# Design review of an antibody Fv against UPF0125 protein HMPREF1487_06685

The target is UPF0125 protein HMPREF1487_06685 from Gammaproteobacteria: MAERITIEVALALHDEQALIAQEVPVGTTVREALELSGMAERFPKVPIDTLAVGLFGKVIPDADTRVLEAGDRIELYRPLIADPKEARKRRAELAKARKEGGAD

Starting Fv (chains numbered sequentially; H: marks heavy, L: light, and target residues carry no prefix): VH: QVQLVQSGAEVKKPGASVKVSCKASGYTDTSDMMHWVRQAPGQGLEWMGYIAPGNGATKYAQNFQDRVTMTRDTSISTAYMELSRLRSDDTAVYYCARLPTFFISSNDRDYWGQGTTVTVSS VL: DIVMSQSPSSLSASVGDRVTITCKSSQSLYDPPIGYNFLAWYQQKPGKSPKLLIYWASNRASGVPDRFSGSGSGTDFTLTISSLQPEDFATYYCQQYLRHITFGQGTKLEIK

Here is the predicted structure of the unmutated complex.
Amino acid sequence: MAERITIEVALALHDEQALIAQEVPVGTTVREALELSGMAERFPKVPIDTLAVGLFGKVIPDADTRVLEAGDRIELYRPLIADPKEARKRRAELAKARKEGGAD
Amino acid sequence: QVQLVQSGAEVKKPGASVKVSCKASGYTDTSDMMHWVRQAPGQGLEWMGYIAPGNGATKYAQNFQDRVTMTRDTSISTAYMELSRLRSDDTAVYYCARLPTFFISSNDRDYWGQGTTVTVSS
Amino acid sequence: DIVMSQSPSSLSASVGDRVTITCKSSQSLYDPPIGYNFLAWYQQKPGKSPKLLIYWASNRASGVPDRFSGSGSGTDFTLTISSLQPEDFATYYCQQYLRHITFGQGTKLEIK
Repeated sequence: MAERITIEVALALHDEQALIAQEVPVGTTVREALELSGMAERFPKVPIDTLAVGLFGKVIPDADTRVLEAGDRIELYRPLIADPKEARKRRAELAKARKEGGAD
Repeated sequence: QVQLVQSGAEVKKPGASVKVSCKASGYTDTSDMMHWVRQAPGQGLEWMGYIAPGNGATKYAQNFQDRVTMTRDTSISTAYMELSRLRSDDTAVYYCARLPTFFISSNDRDYWGQGTTVTVSS
Repeated sequence: DIVMSQSPSSLSASVGDRVTITCKSSQSLYDPPIGYNFLAWYQQKPGKSPKLLIYWASNRASGVPDRFSGSGSGTDFTLTISSLQPEDFATYYCQQYLRHITFGQGTKLEIK
């Protein structure tokens, strides 16, 4: 019997949020767990495969190969903003949030 | 409106097991986790773990890992928590709860069962 | 596990007083890409189930009076009751929900 681990997948968009817990086999990658989670079916208008992906607040570039550990939470973040005005606004909002979050 | 109704009080001897039930009513979304939290007399809240009712996935706090089992019966909207090899320091009120994970809306809230008193005495 | 420490463990205050309760976590509760602190406050009256007061460190839950406010970030958080009322006699718990769930040990508030 393959050993299984519990992981979580979180969608944290402006107006759409979900948290799904699931058991996956040991050796499952971040991308595989996203596919198994049913998040894309639950939110069919969200382009899940284009969102930034992270683990516990750290964006990762290697979701297709990163192997999960028990208790990991996969996080799906807002798309990057390409418009310079919106990018400047977003950086100001993030800087404000870090300041309100305390010790930077 | 969501209500969580738990099974009645239990008196157990050391070494026995207890199984507490938590029936949800008014629920429209079964994908949310059901948490279990206990509180010994005069003590604080202690998280025991959760079960996701939709797929049965569980996560247990480390100090309960080898003694707790959480299950559910989706046909009657009921979650269960079983604690084995009971000791006198397991005497507590046991709550089921829907706790915050990602609250965005001010209309989201926590829901708690009424609590189930479990007394373990020789 | 993330350890949550509350201070003080108990206090007495009079109706109308401003009360502060602090909570410290062993790890930062801030998630930069999401932009929130995963910290909640609960109130529990004797013989009752707990009730959520504050989530995301500073957001009041539905139905919570505006005399309750939360502040802080990272590892240091504060619950403030700006003008204490007789119904505020309770024990208060902080709770992290960044990784698993851990509660602080509680702060018992007695009203003189």

All structures and binding effects here are computed predictions, not laboratory measurements.

## Round 1: H:A57H + H:I104N + L:I34E

H:A57 rests against A21 and Q22, L:I34 lies against A12 and Y77, and H:I104 has no consistent partner. Together, the substitutions are predicted to yield a far looser binder than the starting design.

The variant cannot be placed reliably on the target. A carboxylate at L:34 may suit its largely nonpolar neighbours poorly, though any of the substitutions could be responsible.

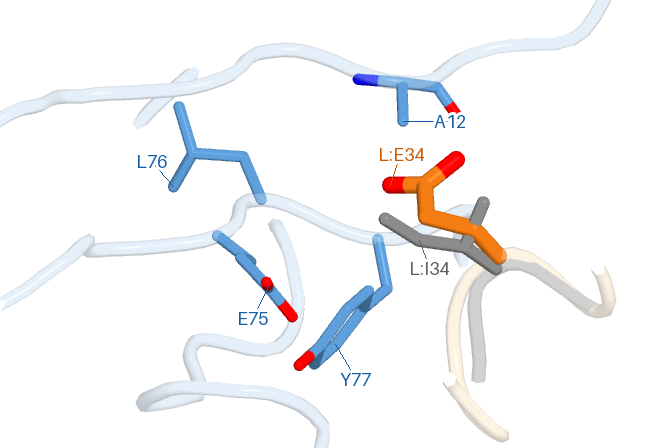
L:I34E overlaid on the earlier pose, with the old side chain gray, the new one orange, and target residues including A12 and Y77 blue. The close-ups each come from a single predicted structure, whose polar contacts are dashed; the description keeps to bonds found in a majority of the models.

## Round 2: L:P33L + L:L98P

L:P33 sits against G57 and Y77, while the L:L98 backbone hydrogen-bonds to R73. The variant is expected to bind much less avidly than the incumbent.

Its binding geometry is uncertain. Proline restricts the backbone and lacks an amide hydrogen, so L:L98P plausibly disturbs the bond to R73.

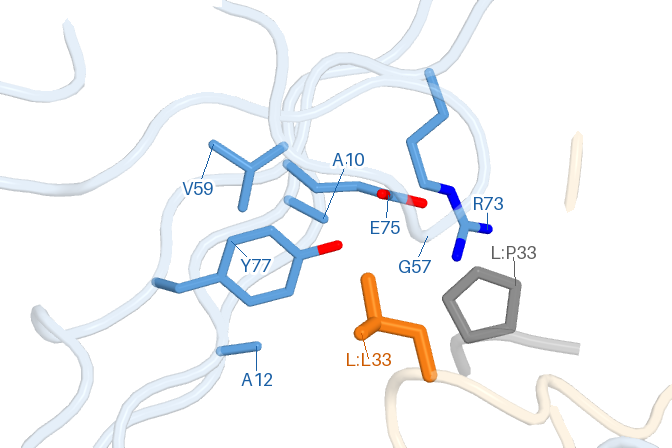
L:P33L beside G57, V59 and Y77.

## Round 3: H:F102I + L:Y30T + L:G35H

H:F102, in CDR-H3, covers A10 and L19; neither CDR-L1 residue engages the target steadily. The predicted consequence is greatly weakened binding.

No dependable complex emerges. Losing the ring over a hydrophobic patch could matter, as could reshaping CDR-L1 by replacing its glycine.

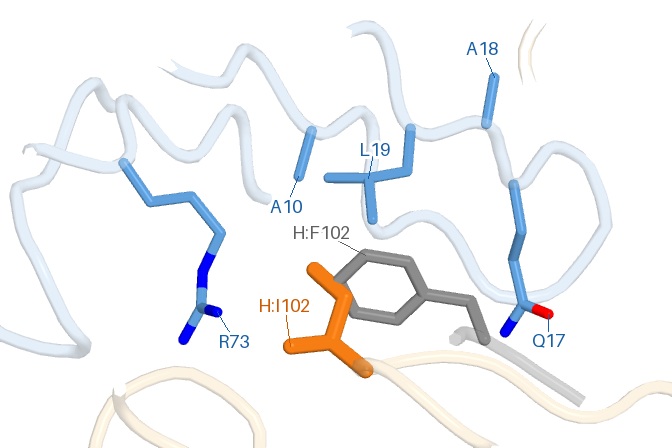
H:F102I with A10, L19 and R73.

## Round 4: H:A57R + L:D31S + L:P33W

H:A57 touches A21 and Q22, and L:P33 touches G57 and Y77. L:D31 hydrogen-bonds to the G57 backbone but lies near the similarly charged E75. Relative to the incumbent, predicted binding deteriorates sharply.

The new contacts cannot be assigned. Arginine and tryptophan may crowd their sites enough to outweigh any relief of charge repulsion.

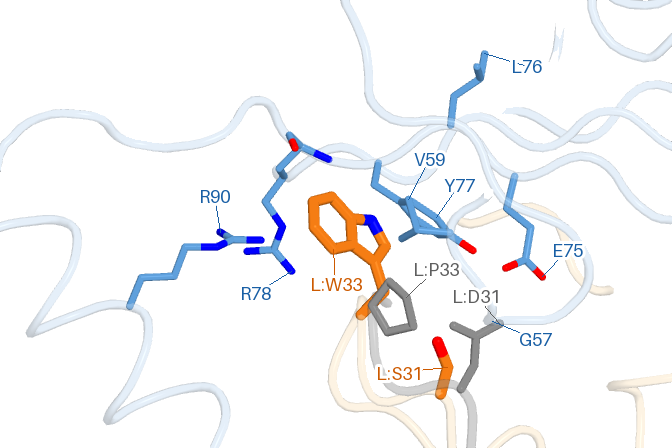
L:D31S + L:P33W overlaid on the earlier pose near G57, E75 and Y77.

## Round 5: H:D29F + L:P33M + L:Y97I

H:D29 only grazes R42, as L:Y97 does R73, while L:P33 meets G57 and Y77. These substitutions are predicted to yield a tighter binder, which becomes the incumbent.

L:M33 keeps proline's partners and also reaches V59. H:F29 has no regular contact, and L:I97 remains marginal at R73. Elsewhere, H:F103 settles onto A10, L11 and A12 as H:T101 eases off L19. Flexible methionine plausibly fills the nonpolar patch better, but its contribution is not isolated.

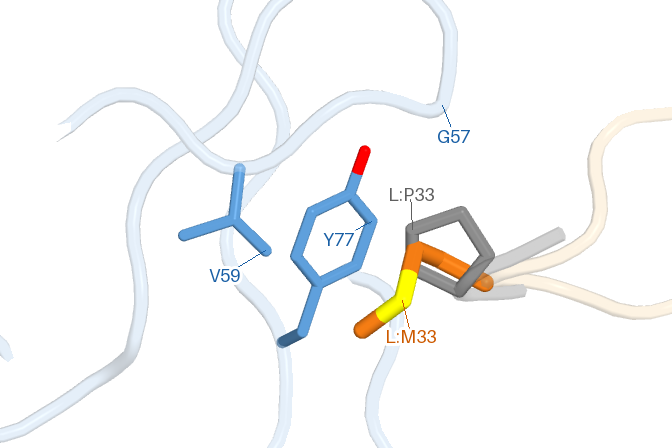
L:P33M with G57, V59 and Y77.

## Round 6: L:L98W + L:R99V

In CDR-L3, L:L98 bonds to R73 through its backbone and L:R99 leans on F56. The variant is expected to bind far less avidly than the incumbent.

With no trustworthy structure, the cause is tentative: bulky tryptophan may displace the loop, and valine offers F56 less surface.

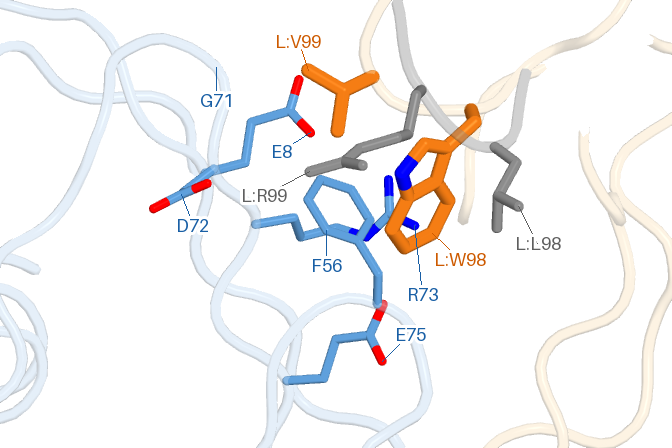
L:L98W + L:R99V overlaid on the earlier pose near F56 and R73.

## Round 7: H:M33F + L:D31N

H:M33, in CDR-H1, lies over L19 and A21, while L:D31 remains near E75. The modelled consequence is strengthened binding, and both substitutions carry forward.

H:F33 covers the same residues, and L:N31 hydrogen-bonds to E75. L:P32 gains contact with G57, while H:F102 leaves L19. Trading repulsion for a hydrogen bond is a likely benefit, though the aromatic ring may also help.

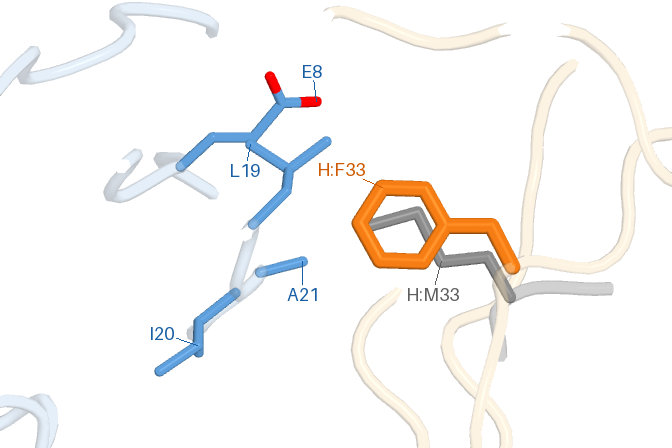
H:M33F beside L19, I20 and A21.

## Round 8: H:Y50R + H:A52F

In CDR-H2, H:Y50 hydrogen-bonds to E8 and rests on A21, which H:A52 just brushes. Against the incumbent, predicted binding deteriorates greatly.

H:R50 forms a salt bridge with E8, and H:F52 covers I20 and A21. However, H:A57 leaves Q22, H:T58 loses its backbone bond to T6, and L:N31 switches from E75 to Y77. The larger residues may shift CDR-H2 at a cost that the new contacts cannot repay.

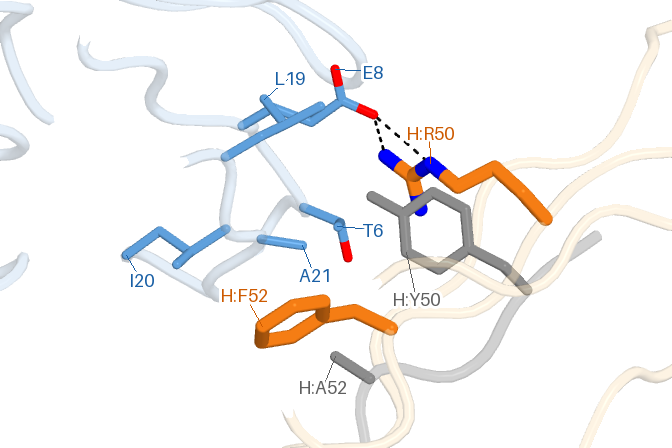
H:Y50R + H:A52F with T6, E8, I20 and A21.

## Round 9: H:A57Y + L:N31W

H:A57 contacts A21 and Q22, and L:N31 bonds to E75. The pair of substitutions is predicted to yield a much looser binder than the incumbent.

The complex is too uncertain to interpret directly. Both sites receive large rings where compact residues sat, suggesting crowding.

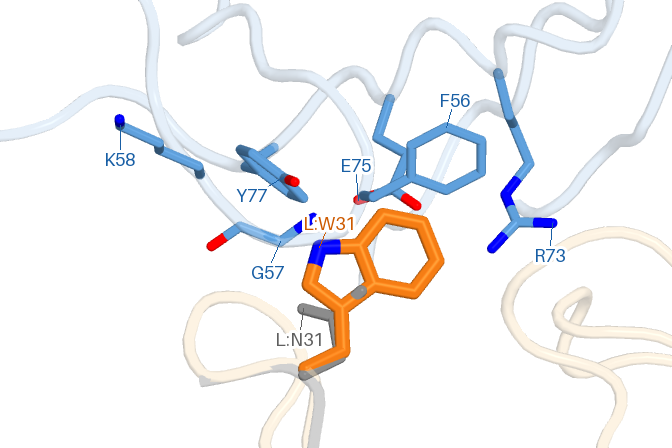
L:N31W overlaid on the earlier pose near G57, E75 and Y77.

## Round 10: H:S105T + L:M33F

H:S105 skims Q17, while L:M33 spans G57, V59 and Y77. The variant is expected to bind less avidly than the incumbent.

H:T105 hydrogen-bonds to Q17, and L:F33 retains methionine's partners. L:N31 gains a bond to Y77, but L:P32 leaves G57. These contacts do not readily explain the decline; a rigid ring may simply fit less well.

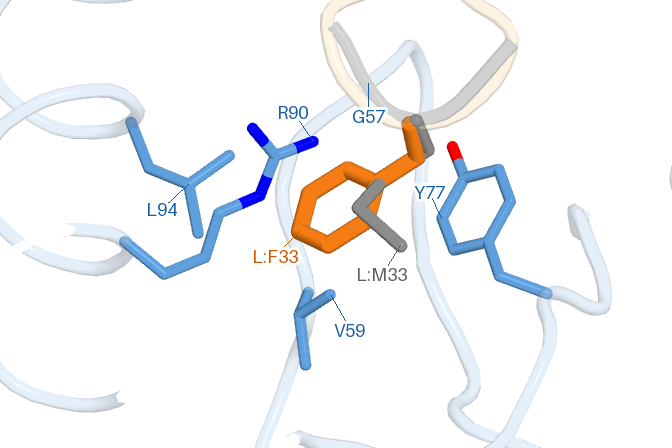
L:M33F near G57, V59 and Y77, with the old binder overlaid on the new pose.

## Round 11: L:N31K + L:R99Y

L:N31 hydrogen-bonds to E75, and L:R99 lies along F56. The computed consequence is severely weakened binding.

L:K31 forms no salt bridge with E75 and merely grazes F56. L:Y99 keeps the F56 contact, while L:P32 loses G57. Lysine may be too long to replace asparagine's bond, despite its complementary charge.

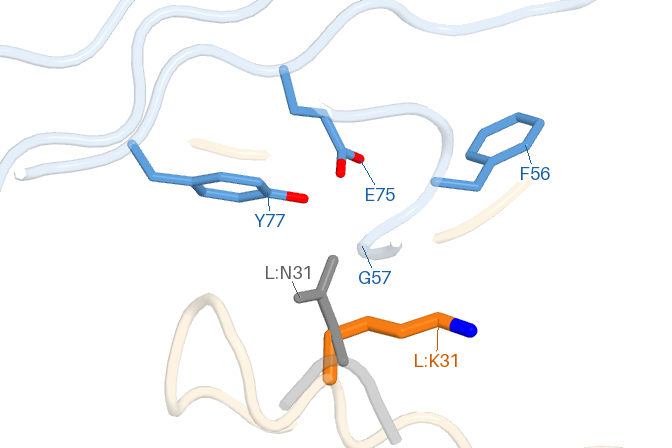
L:N31K with F56, G57 and E75.

## Round 12: L:I34D + L:R99V

L:I34 nestles against A12 and Y77, and L:R99 against F56. Relative to the incumbent, modelled binding falls steeply.

L:D34 scarcely reaches Y77, although L:V99 still meets F56. L:P32 and L:M33 both leave G57, and L:N31 trades E75 for Y77. As in round 1, an acid at L:34 may unsettle CDR-L1, but neither round tests it alone.

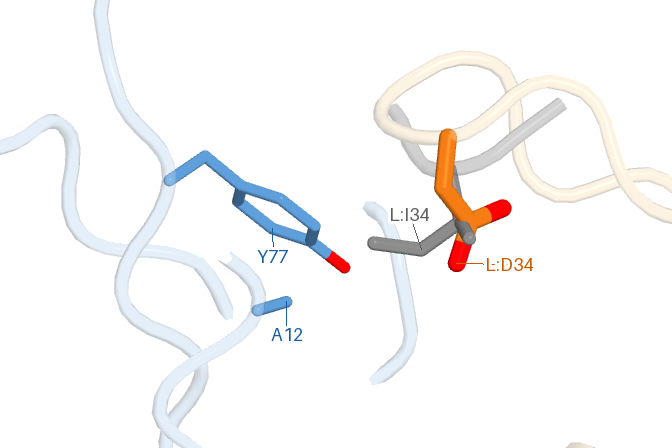
L:I34D with A12 and Y77.

## Round 13: H:Y50L + H:K59N

Both residues engage E8 in the incumbent, H:Y50 by a hydrogen bond and H:K59 by a salt bridge; the tyrosine also touches A21. Replacing them is predicted to yield a far looser binder.

No binding mode is well defined. Leucine cannot hydrogen-bond through its side chain and asparagine is uncharged, so E8 probably loses its partners.

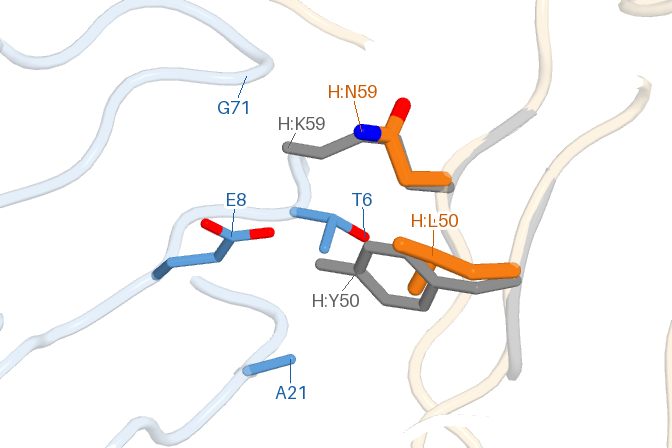
H:Y50L + H:K59N overlaid on the earlier pose near E8 and A21.

## Round 14: H:A57V + H:T101K

H:A57 sits on A21 and Q22, while H:T101 hardly reaches L19. The variant is expected to bind more avidly and becomes the incumbent.

H:V57 extends its contact to T6 and E23, and H:K101 lies against L19. H:F103 trades A12 and Q17 for R73, which H:F102 releases. H:I104 meets A18, and L:N31 bonds to Y77. Valine plausibly fills space without crowding, while lysine's aliphatic stem may cover L19; either could drive the gain.

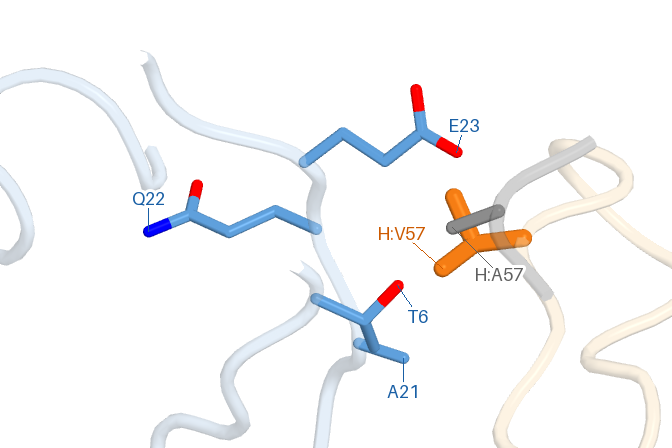
H:A57V among T6, A21, Q22 and E23.

## Round 15: H:F103G + H:I104T + L:R99D

H:F103 covers A10, L19 and R73, H:I104 touches A18, and L:R99 touches F56. Relative to the incumbent, predicted binding deteriorates.

H:G103 and H:T104 make only glancing contacts, while L:D99 stays on F56. Among other shifts, H:F102 moves onto A10, H:V57 leaves T6, and L:I97 loses a backbone bond to R73. Reduced hydrophobic coverage by CDR-H3 is a likely cause.

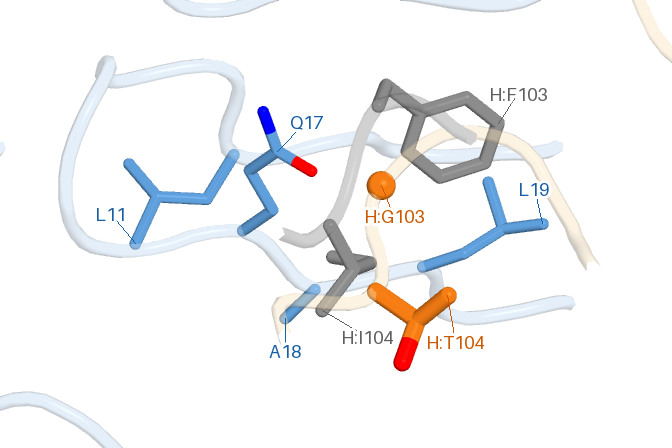
H:F103G + H:I104T near Q17, A18 and L19, with the old binder overlaid on the new pose.

## Final design: H:D29F + H:M33F + H:A57V + H:T101K + L:D31N + L:P33M + L:Y97I

The best design combines rounds 5, 7 and 14 and is predicted to bind far better than the start, with a confidently modelled interface: VH: QVQLVQSGAEVKKPGASVKVSCKASGYTFTSDFMHWVRQAPGQGLEWMGYIAPGNGVTKYAQNFQDRVTMTRDTSISTAYMELSRLRSDDTAVYYCARLPKFFISSNDRDYWGQGTTVTVSS VL: DIVMSQSPSSLSASVGDRVTITCKSSQSLYNPMIGYNFLAWYQQKPGKSPKLLIYWASNRASGVPDRFSGSGSGTDFTLTISSLQPEDFATYYCQQILRHITFGQGTKLEIK

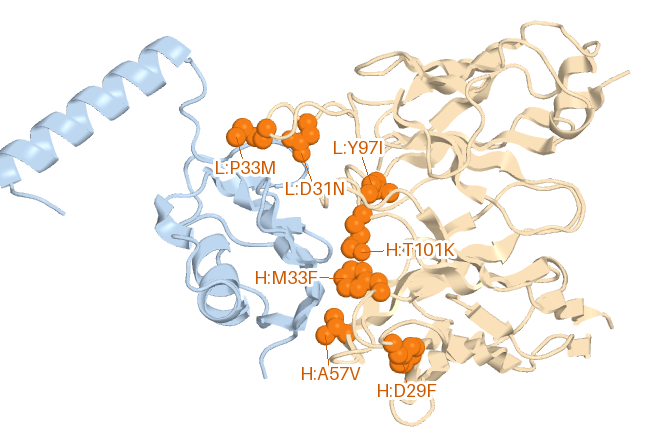
The final complex, with the target pale blue, the binder pale orange and substituted side chains as orange spheres.

## What this target wants

The predictions favor nonpolar coverage of the strand residues A10, A18, L19 and A21, supplied by H:F33, H:F103, H:I104 and H:K101's long side chain. In CDR-H2, they favor H:Y50 and H:K59 as polar partners for E8, a compact valine at H:57, and intact hydrogen bonds between H:N55 and the A21 backbone and between the H:T58 backbone and T6.

On the light chain, they favor a small neutral amide at L:31 near E75 and Y77, flexible methionine at L:33 against V59, Y77 and L80, and a hydrophobic L:34. CDR-L3 holds R73 through the backbones of L:I97 and L:L98, and covers F56 with L:L98, L:R99 and L:H100.

They disfavor acids at L:31 or L:34, large residues at H:57 or L:31, proline or tryptophan at L:98, and removing the CDR-H3 rings. Every variant replacing H:Y50 or L:R99 also fares worse. Because substitutions always come in groups, each positional preference remains an inference.